Scientist: What is the target, and where is the site?

Colleague: It is a bacterial plasmid stabilization protein. The site spans several strands, the neighbouring helices and both ends of the chain. All structures and binding outcomes here are predictions, with no experimental measurements behind them.

Scientist: The target sequence is: MPRYELLLEPEVHEARKRLPGHVRQRVKRAIDELADTPRPAGSHDVDVTGLDVPAGIELRRLRMDVWRILYAVSDGDGWVWVLAIRRRPPYDYEDLAEIVARLR

The starting binder, a nanobody, is: EVQLVESGGGVVQPGGSLRLSCAASGFTISSYFMYWYRQAAGIERELIASILFNGATYYVDSVKGRFTISRDNSENTMYLQMNSLRAEDTGLYYCATQFRGGSFGDLVWGQGTLVTVSS

A model of the two together, with the target as the first chain:
Amino acid sequence: MPRYELLLEPEVHEARKRLPGHVRQRVKRAIDELADTPRPAGSHDVDVTGLDVPAGIELRRLRMDVWRILYAVSDGDGWVWVLAIRRRPPYDYEDLAEIVARLR
Amino acid sequence: EVQLVESGGGVVQPGGSLRLSCAASGFTISSYFMYWYRQAAGIERELIASILFNGATYYVDSVKGRFTISRDNSENTMYLQMNSLRAEDTGLYYCATQFRGGSFGDLVWGQGTLVTVSS
Repeated sequence: MPRYELLLEPEVHEARKRLPGHVRQRVKRAIDELADTPRPAGSHDVDVTGLDVPAGIELRRLRMDVWRILYAVSDGDGWVWVLAIRRRPPYDYEDLAEIVARLR
Repeated sequence: EVQLVESGGGVVQPGGSLRLSCAASGFTISSYFMYWYRQAAGIERELIASILFNGATYYVDSVKGRFTISRDNSENTMYLQMNSLRAEDTGLYYCATQFRGGSFGDLVWGQGTLVTVSS
């Protein structure tokens, strides 16, 4: 499998400073590894029913303790786009719709 | 070699305007996420604006409505238009990018351009 281009949202770059020290390195490794393994164990597809996700883009969530890494995969274009790091979702669908709009 | 060079900083009165430029070489800016950060004395650099490869833009609340990030892909240059400048906008302004093959938290930085807002 070819290596994917890894793209990170601005807030993902800033989120590292707010992670607890013991979590920071684990999250960093998990994100870096998505470039080689975009669908690792512990990840799941996200139900995008009712959302306007562009064709060929798959929205996924990687669980890591209380943390969630939300990301998109395009196999056709060869990239993984890390969209957010969340401790827990604060809102259903409202937040997801705003995130999905970035993929247009 | 990947290089970012900021320019356009200077001294301006409160309420004034400046336009910063970030000339990129060694890569195509439209293929990457591009950022503006600023650093006031004694404070860590803070993200203030970004433009993603798809053209989406994001701003922190303190600059929203006053600053506009943009790019000219034919000149491989990113801009920050700063209007209604305030004393708290004083600082060193950096452009940055997440270069391909980079790691979480790794950014490539320019040298910075100084903006001073004083009466």

Numbering runs sequentially along each chain, without an antibody scheme. Take the binder swap Y32K, in CDR1. What does the tyrosine touch, and does the swap improve recognition?

Colleague: The starting design has no reliable placement on the target, so its contacts are unknown. Yes, predicted recognition improves. Binder K32 forms a salt bridge with target E5, and that charge pairing plausibly helps position the nanobody. This candidate becomes the incumbent, the best design so far, which each new candidate builds on and is compared with.

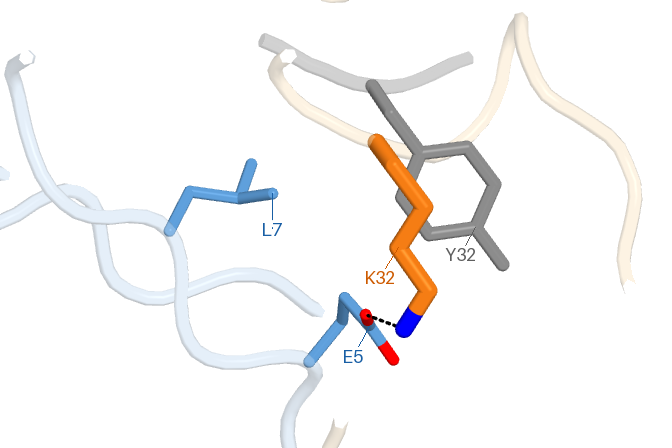
Y32K beside target E5 and L7, with the old side chain gray, the new one orange and target residues blue. These views use one predicted model apiece and draw its polar contacts as dashes; the discussion ignores those that don't recur across predictions.

Scientist: Binder L52, in CDR2, rests against target P10 and W81. True or false: L52F would favor binding.

Colleague: False; it is predicted to disfavor binding. Phenylalanine keeps both contacts and adds target E9 and R102, but binder S50 loses its contact with target P10. The larger ring may crowd its neighbours. Leucine stays.

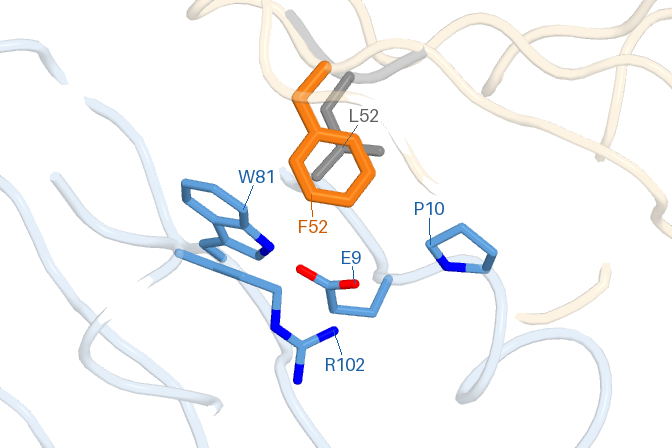
L52F with target E9, P10, W81 and R102.

Scientist: Binder N54, also in CDR2, only grazes target W81, R102 and R104. Is binding worse or better with N54Y?

Colleague: Worse, by prediction, and the candidate has no dependable docking arrangement. There may be too little room for a ring, though there are no contacts to confirm that. N54 is kept.

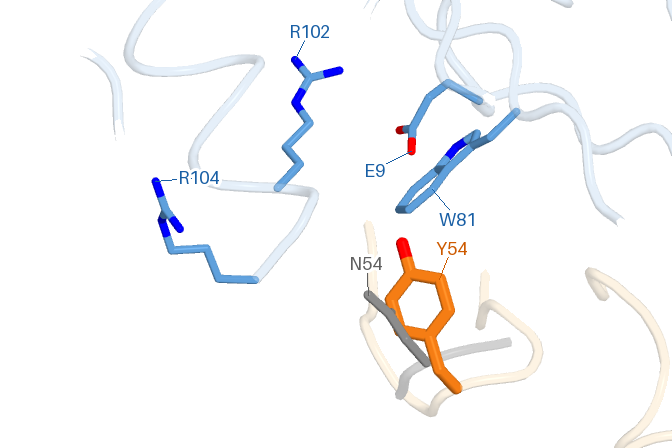
N54Y with target E9, W81, R102 and R104.

Scientist: In CDR3, binder F104 lies against target L8, V12, R16, K28 and I31. Is F104W favorable or unfavorable?

Colleague: Favorable, as modelled. Tryptophan keeps those partners, reaches target L19, V27 and I85, and hydrogen-bonds through its backbone to target D32. Binder R100 also gains contact with target M1 and a hydrogen bond to the P2 backbone. Binder Y37 loses its bond to target E14, and binder L107 eases off target H13, but fuller occupation of a largely hydrophobic pocket probably outweighs that. W104 joins the incumbent.

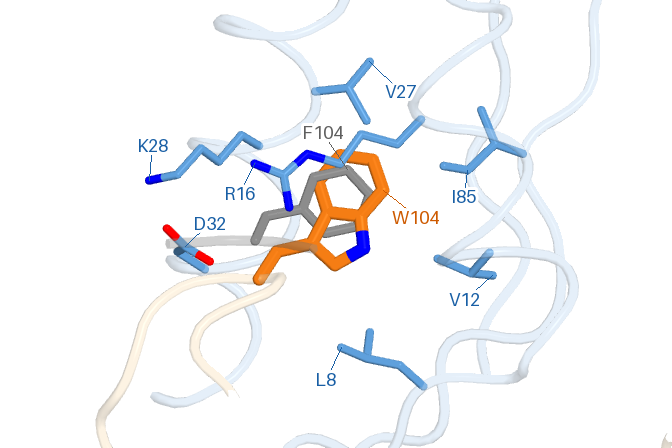
F104W with target L8, V12, R16, V27, K28, D32 and I85.

Scientist: Binder L107, in CDR3, now just brushes target H13. Does L107F help, hurt or make no difference?

Colleague: It hurts predicted binding. The ring does settle against H13, but binder Q98 loses its packing on target L8, which may be a poor trade. The incumbent stands.

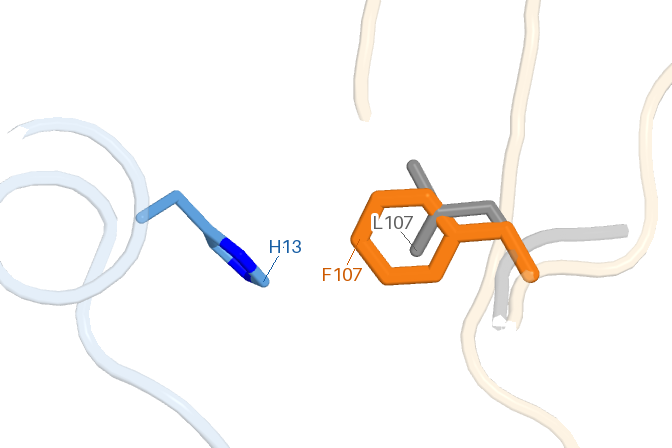
L107F with target H13.

Scientist: Binder W104 occupies the pocket around target L8, V12, V27, I31 and I85. Does W104T improve recognition?

Colleague: No, predicted recognition worsens sharply, and no convincing bound arrangement remains. Threonine is presumably far too small to span the nonpolar surface that tryptophan covers. W104 stays.

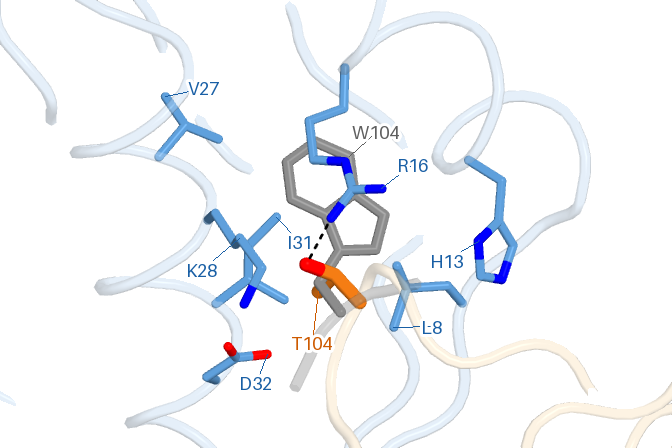
W104T with target L8, H13, R16, V27, K28, I31 and D32.

Scientist: Binder F53, in CDR2, sits on target L7, W79 and W81. True or false: F53V would favor binding.

Colleague: False; it is expected to disfavor binding strongly. The nanobody can no longer be placed with confidence. Valine is still hydrophobic, so this patch seems to need the reach and flat face of a ring. F53 is retained.

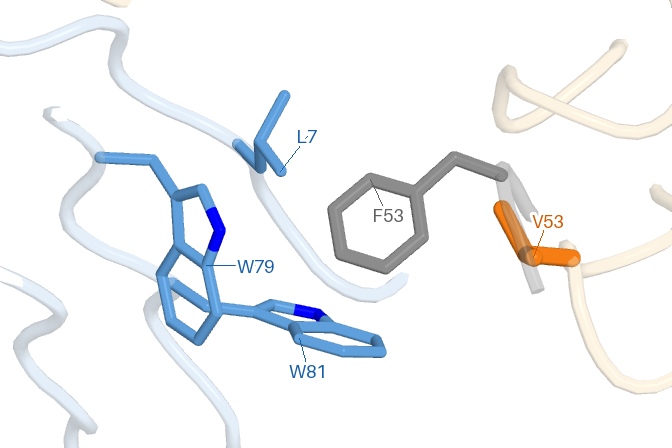
F53V with target L7, W79 and W81.

Scientist: Binder R100, in CDR3, lies along target M1 and E5, forms a salt bridge with E5 and hydrogen-bonds to the P2 backbone. Is binding worse or better with R100V?

Colleague: Worse, in the prediction. Valine makes no lasting target contact, and binder Q98 comes off target L8. Binder Y37, W104 and L107 gain contacts with target E14, V12 and H13 respectively, but these apparently cannot replace arginine's long polar reach. R100 stays.

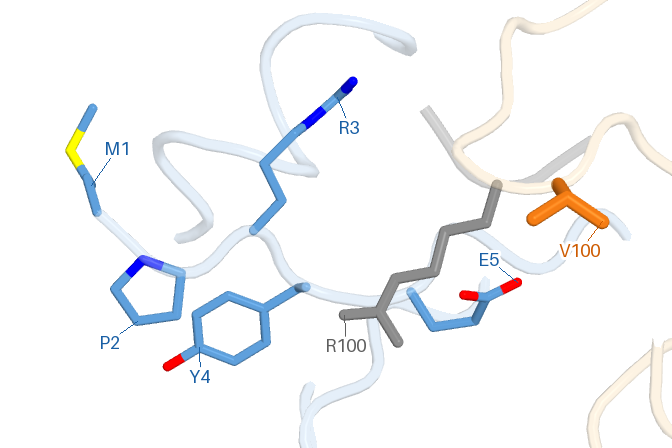
R100V with target M1, P2, R3, Y4 and E5.

Scientist: Back to binder L52, against target P10 and W81. Would you call L52T favorable or unfavorable?

Colleague: Favorable, by a large predicted margin. Threonine itself packs only against W81. However, the backbone of binder T57 gains a hydrogen bond to target R102, while binder R100 adds packing on target P2 and a bond to the R3 backbone. Since phenylalanine fares worse here, a smaller, more polar residue may let the surrounding loops seat better. T52 is carried forward.

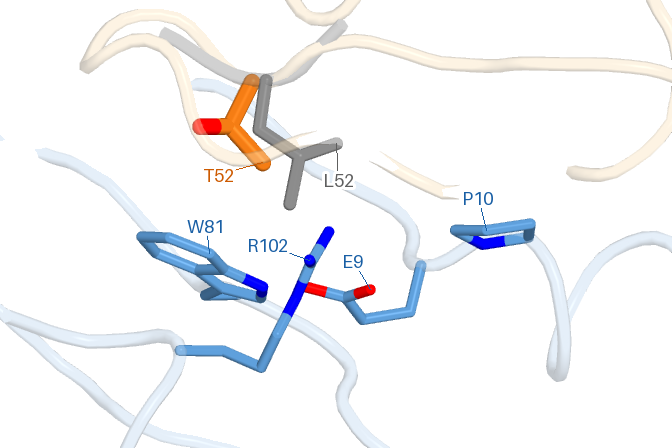
L52T with target E9, P10, W81 and R102.

Scientist: In this incumbent, binder L107 is packed against target H13. Rate L107F here: helps, hurts or neutral?

Colleague: Neutral; predicted binding is about the same. Phenylalanine also lies on H13. Binder S103 and W104 gain hydrogen bonds to target K28 and R16 respectively, while binder R100 and W104 lose theirs to the backbones of target R3 and V12. These may roughly cancel. The same swap hurts in the L52 background, so context matters. Leucine stays.

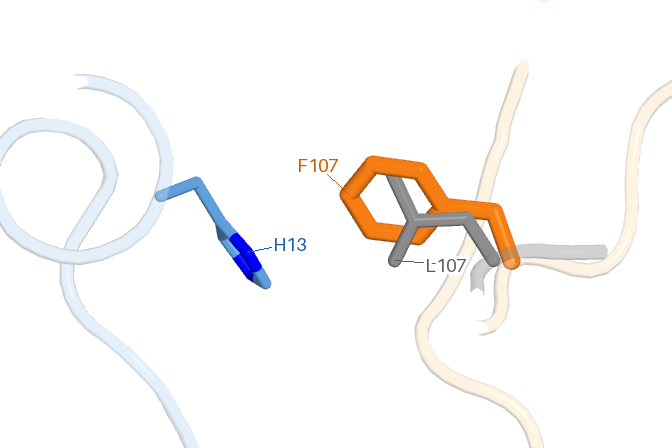
L107F with target H13.

Scientist: Binder A56, in CDR2, makes only glancing contact with target R102. Does A56G improve recognition?

Colleague: No; predicted recognition is essentially unaffected. Glycine skims R102 just as lightly, suggesting that the methyl group contributes little. The incumbent keeps A56.

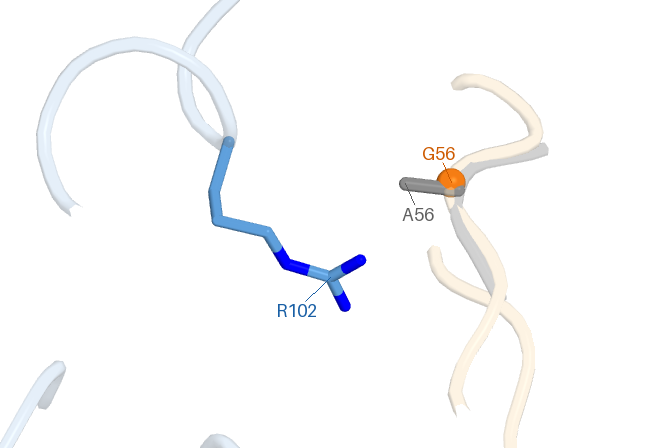
A56G with target R102.

Scientist: Binder F33, in CDR1, nestles against target L7, L8 and W81. True or false: F33V would favor binding.

Colleague: False; computed binding is far worse, with no trustworthy placement on the target. The short, branched valine probably leaves a gap over these strand residues. F33 remains.

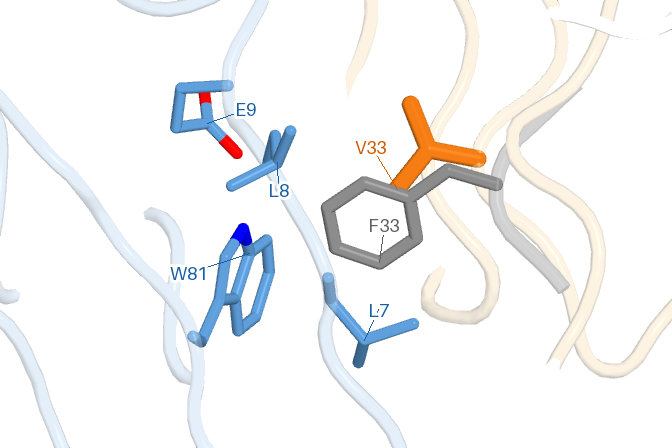
F33V with target L7, L8, E9 and W81.

Scientist: With that same ring on target L7, L8 and W81, is binding worse or better with F33L?

Colleague: Worse, though the predicted loss is smaller than with valine. Leucine keeps the same partners, but binder R100 loses its hydrogen bond to the backbone of target R3. Leucine seems long enough to reach the patch without covering it as well as a ring. Phenylalanine stays.

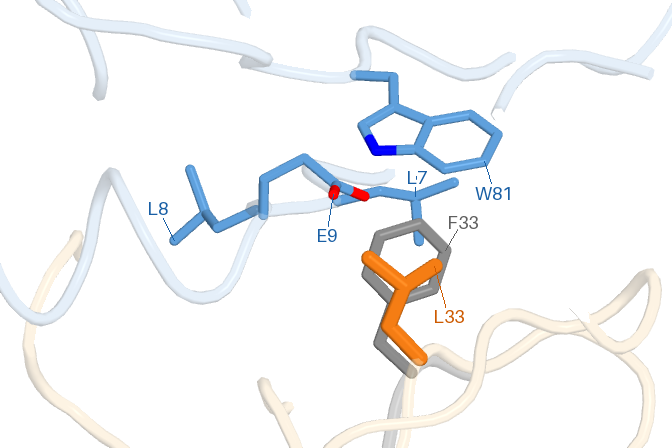
F33L with target L7, L8, E9 and W81.

Scientist: Binder W104 now touches target L8, V12, R16, V27, K28, I31 and I85, with hydrogen bonds to the V12 backbone and D32. Is the reversion W104F favorable or unfavorable?

Colleague: Unfavorable for modelled binding. Phenylalanine keeps the backbone bond to target D32 but loses L8, V27 and I85, and it has no ring NH to donate to V12. Binder S103 gains a bond to target K28, evidently too little to offset a less completely filled pocket. W104 is kept.

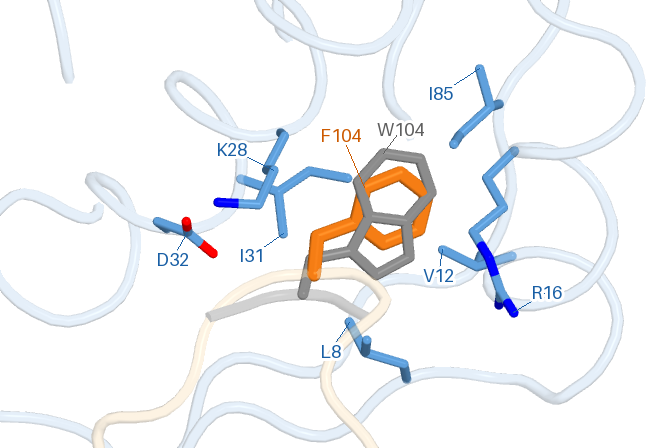
W104F with target L8, V12, R16, K28, I31, D32 and I85.

Scientist: Next door in CDR3, binder S103 hydrogen-bonds to target D32. How do you rate S103D: helpful, harmful or neutral?

Colleague: Very harmful, according to the prediction. Aspartate puts a negative charge beside target D32, so repulsion probably replaces the hydrogen bond. Binder R100 gains packing on target R3 but loses it on M1 and P2, and binder S50 leaves target P10. Serine stays.

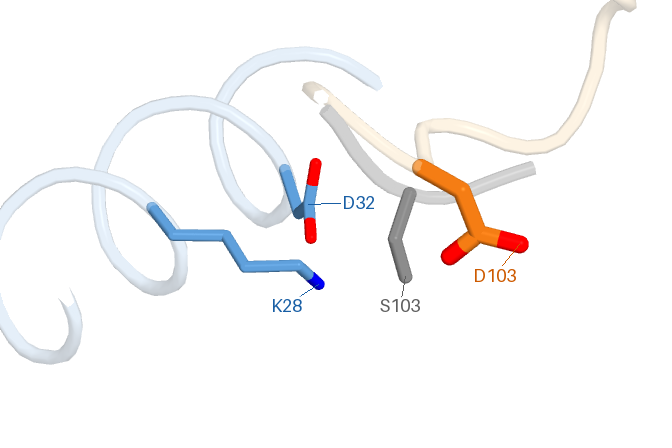
S103D with target K28 and D32.

Scientist: Binder R100 runs along target M1, P2 and E5, hydrogen-bonding to the P2 and R3 backbones. Does R100N improve recognition?

Colleague: No, recognition is predicted to worsen. Asparagine scarcely reaches target E5, although binder S103 gains a bond to target K28. Taken with valine, this suggests that a short, uncharged side chain falls short here whether or not it is polar. R100 is retained.

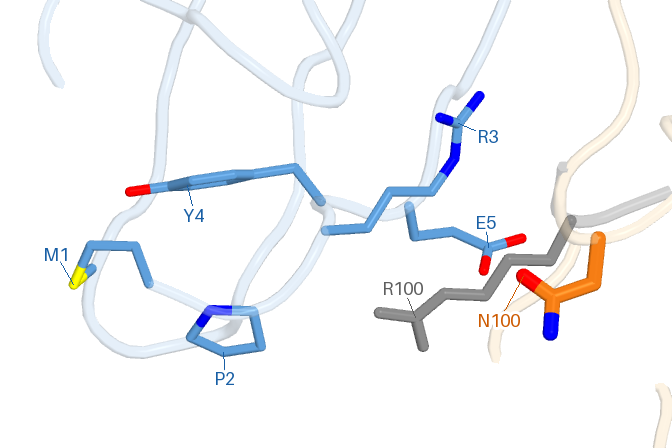
R100N with target M1, P2, R3, Y4 and E5.

Scientist: Which design is best overall?

Colleague: The one carrying Y32K+L52T+F104W. It is predicted to bind far better than the start, with a confidently modelled interface. Its sequence is: EVQLVESGGGVVQPGGSLRLSCAASGFTISSKFMYWYRQAAGIERELIASITFNGATYYVDSVKGRFTISRDNSENTMYLQMNSLRAEDTGLYYCATQFRGGSWGDLVWGQGTLVTVSS

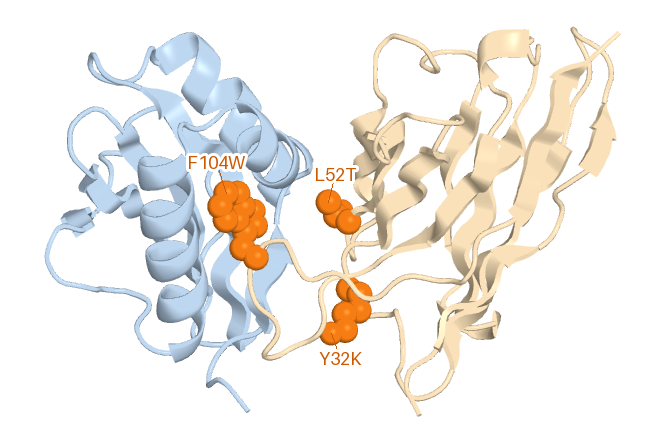
The whole final complex, with the target pale blue, the binder pale orange and the side chains from Y32K+L52T+F104W as orange spheres.

Scientist: So what does this target want from a binder?

Colleague: The predictions favor aromatic side chains on its hydrophobic surfaces. At binder position 104, tryptophan suits the pocket around target L8, V12, V27, I31 and I85 better than phenylalanine and far better than threonine. Binder F33 and F53 cover the strand surface around target L7 and W81, and beside them position 52 favors a small threonine.

They also favor matched polar partners: binder K32 for target E5, the long binder R100 for the target's N-terminal backbone, and the neutral hydroxyl of binder S103 for target D32. Binder Y35, L47, S50, Y58 and Q98 add contacts along target L8, P10, H13 and E14, though no swap tests them.

The predictions argue against shrinking binder positions 33, 53, 100 or 104, putting rings at 52 or 54, and placing a negative charge at 103. Phenylalanine at 107 and glycine at 56 bring no expected gain. Above all, they favor swaps that let the whole interface fit, even when the swapped residue itself touches less of the target.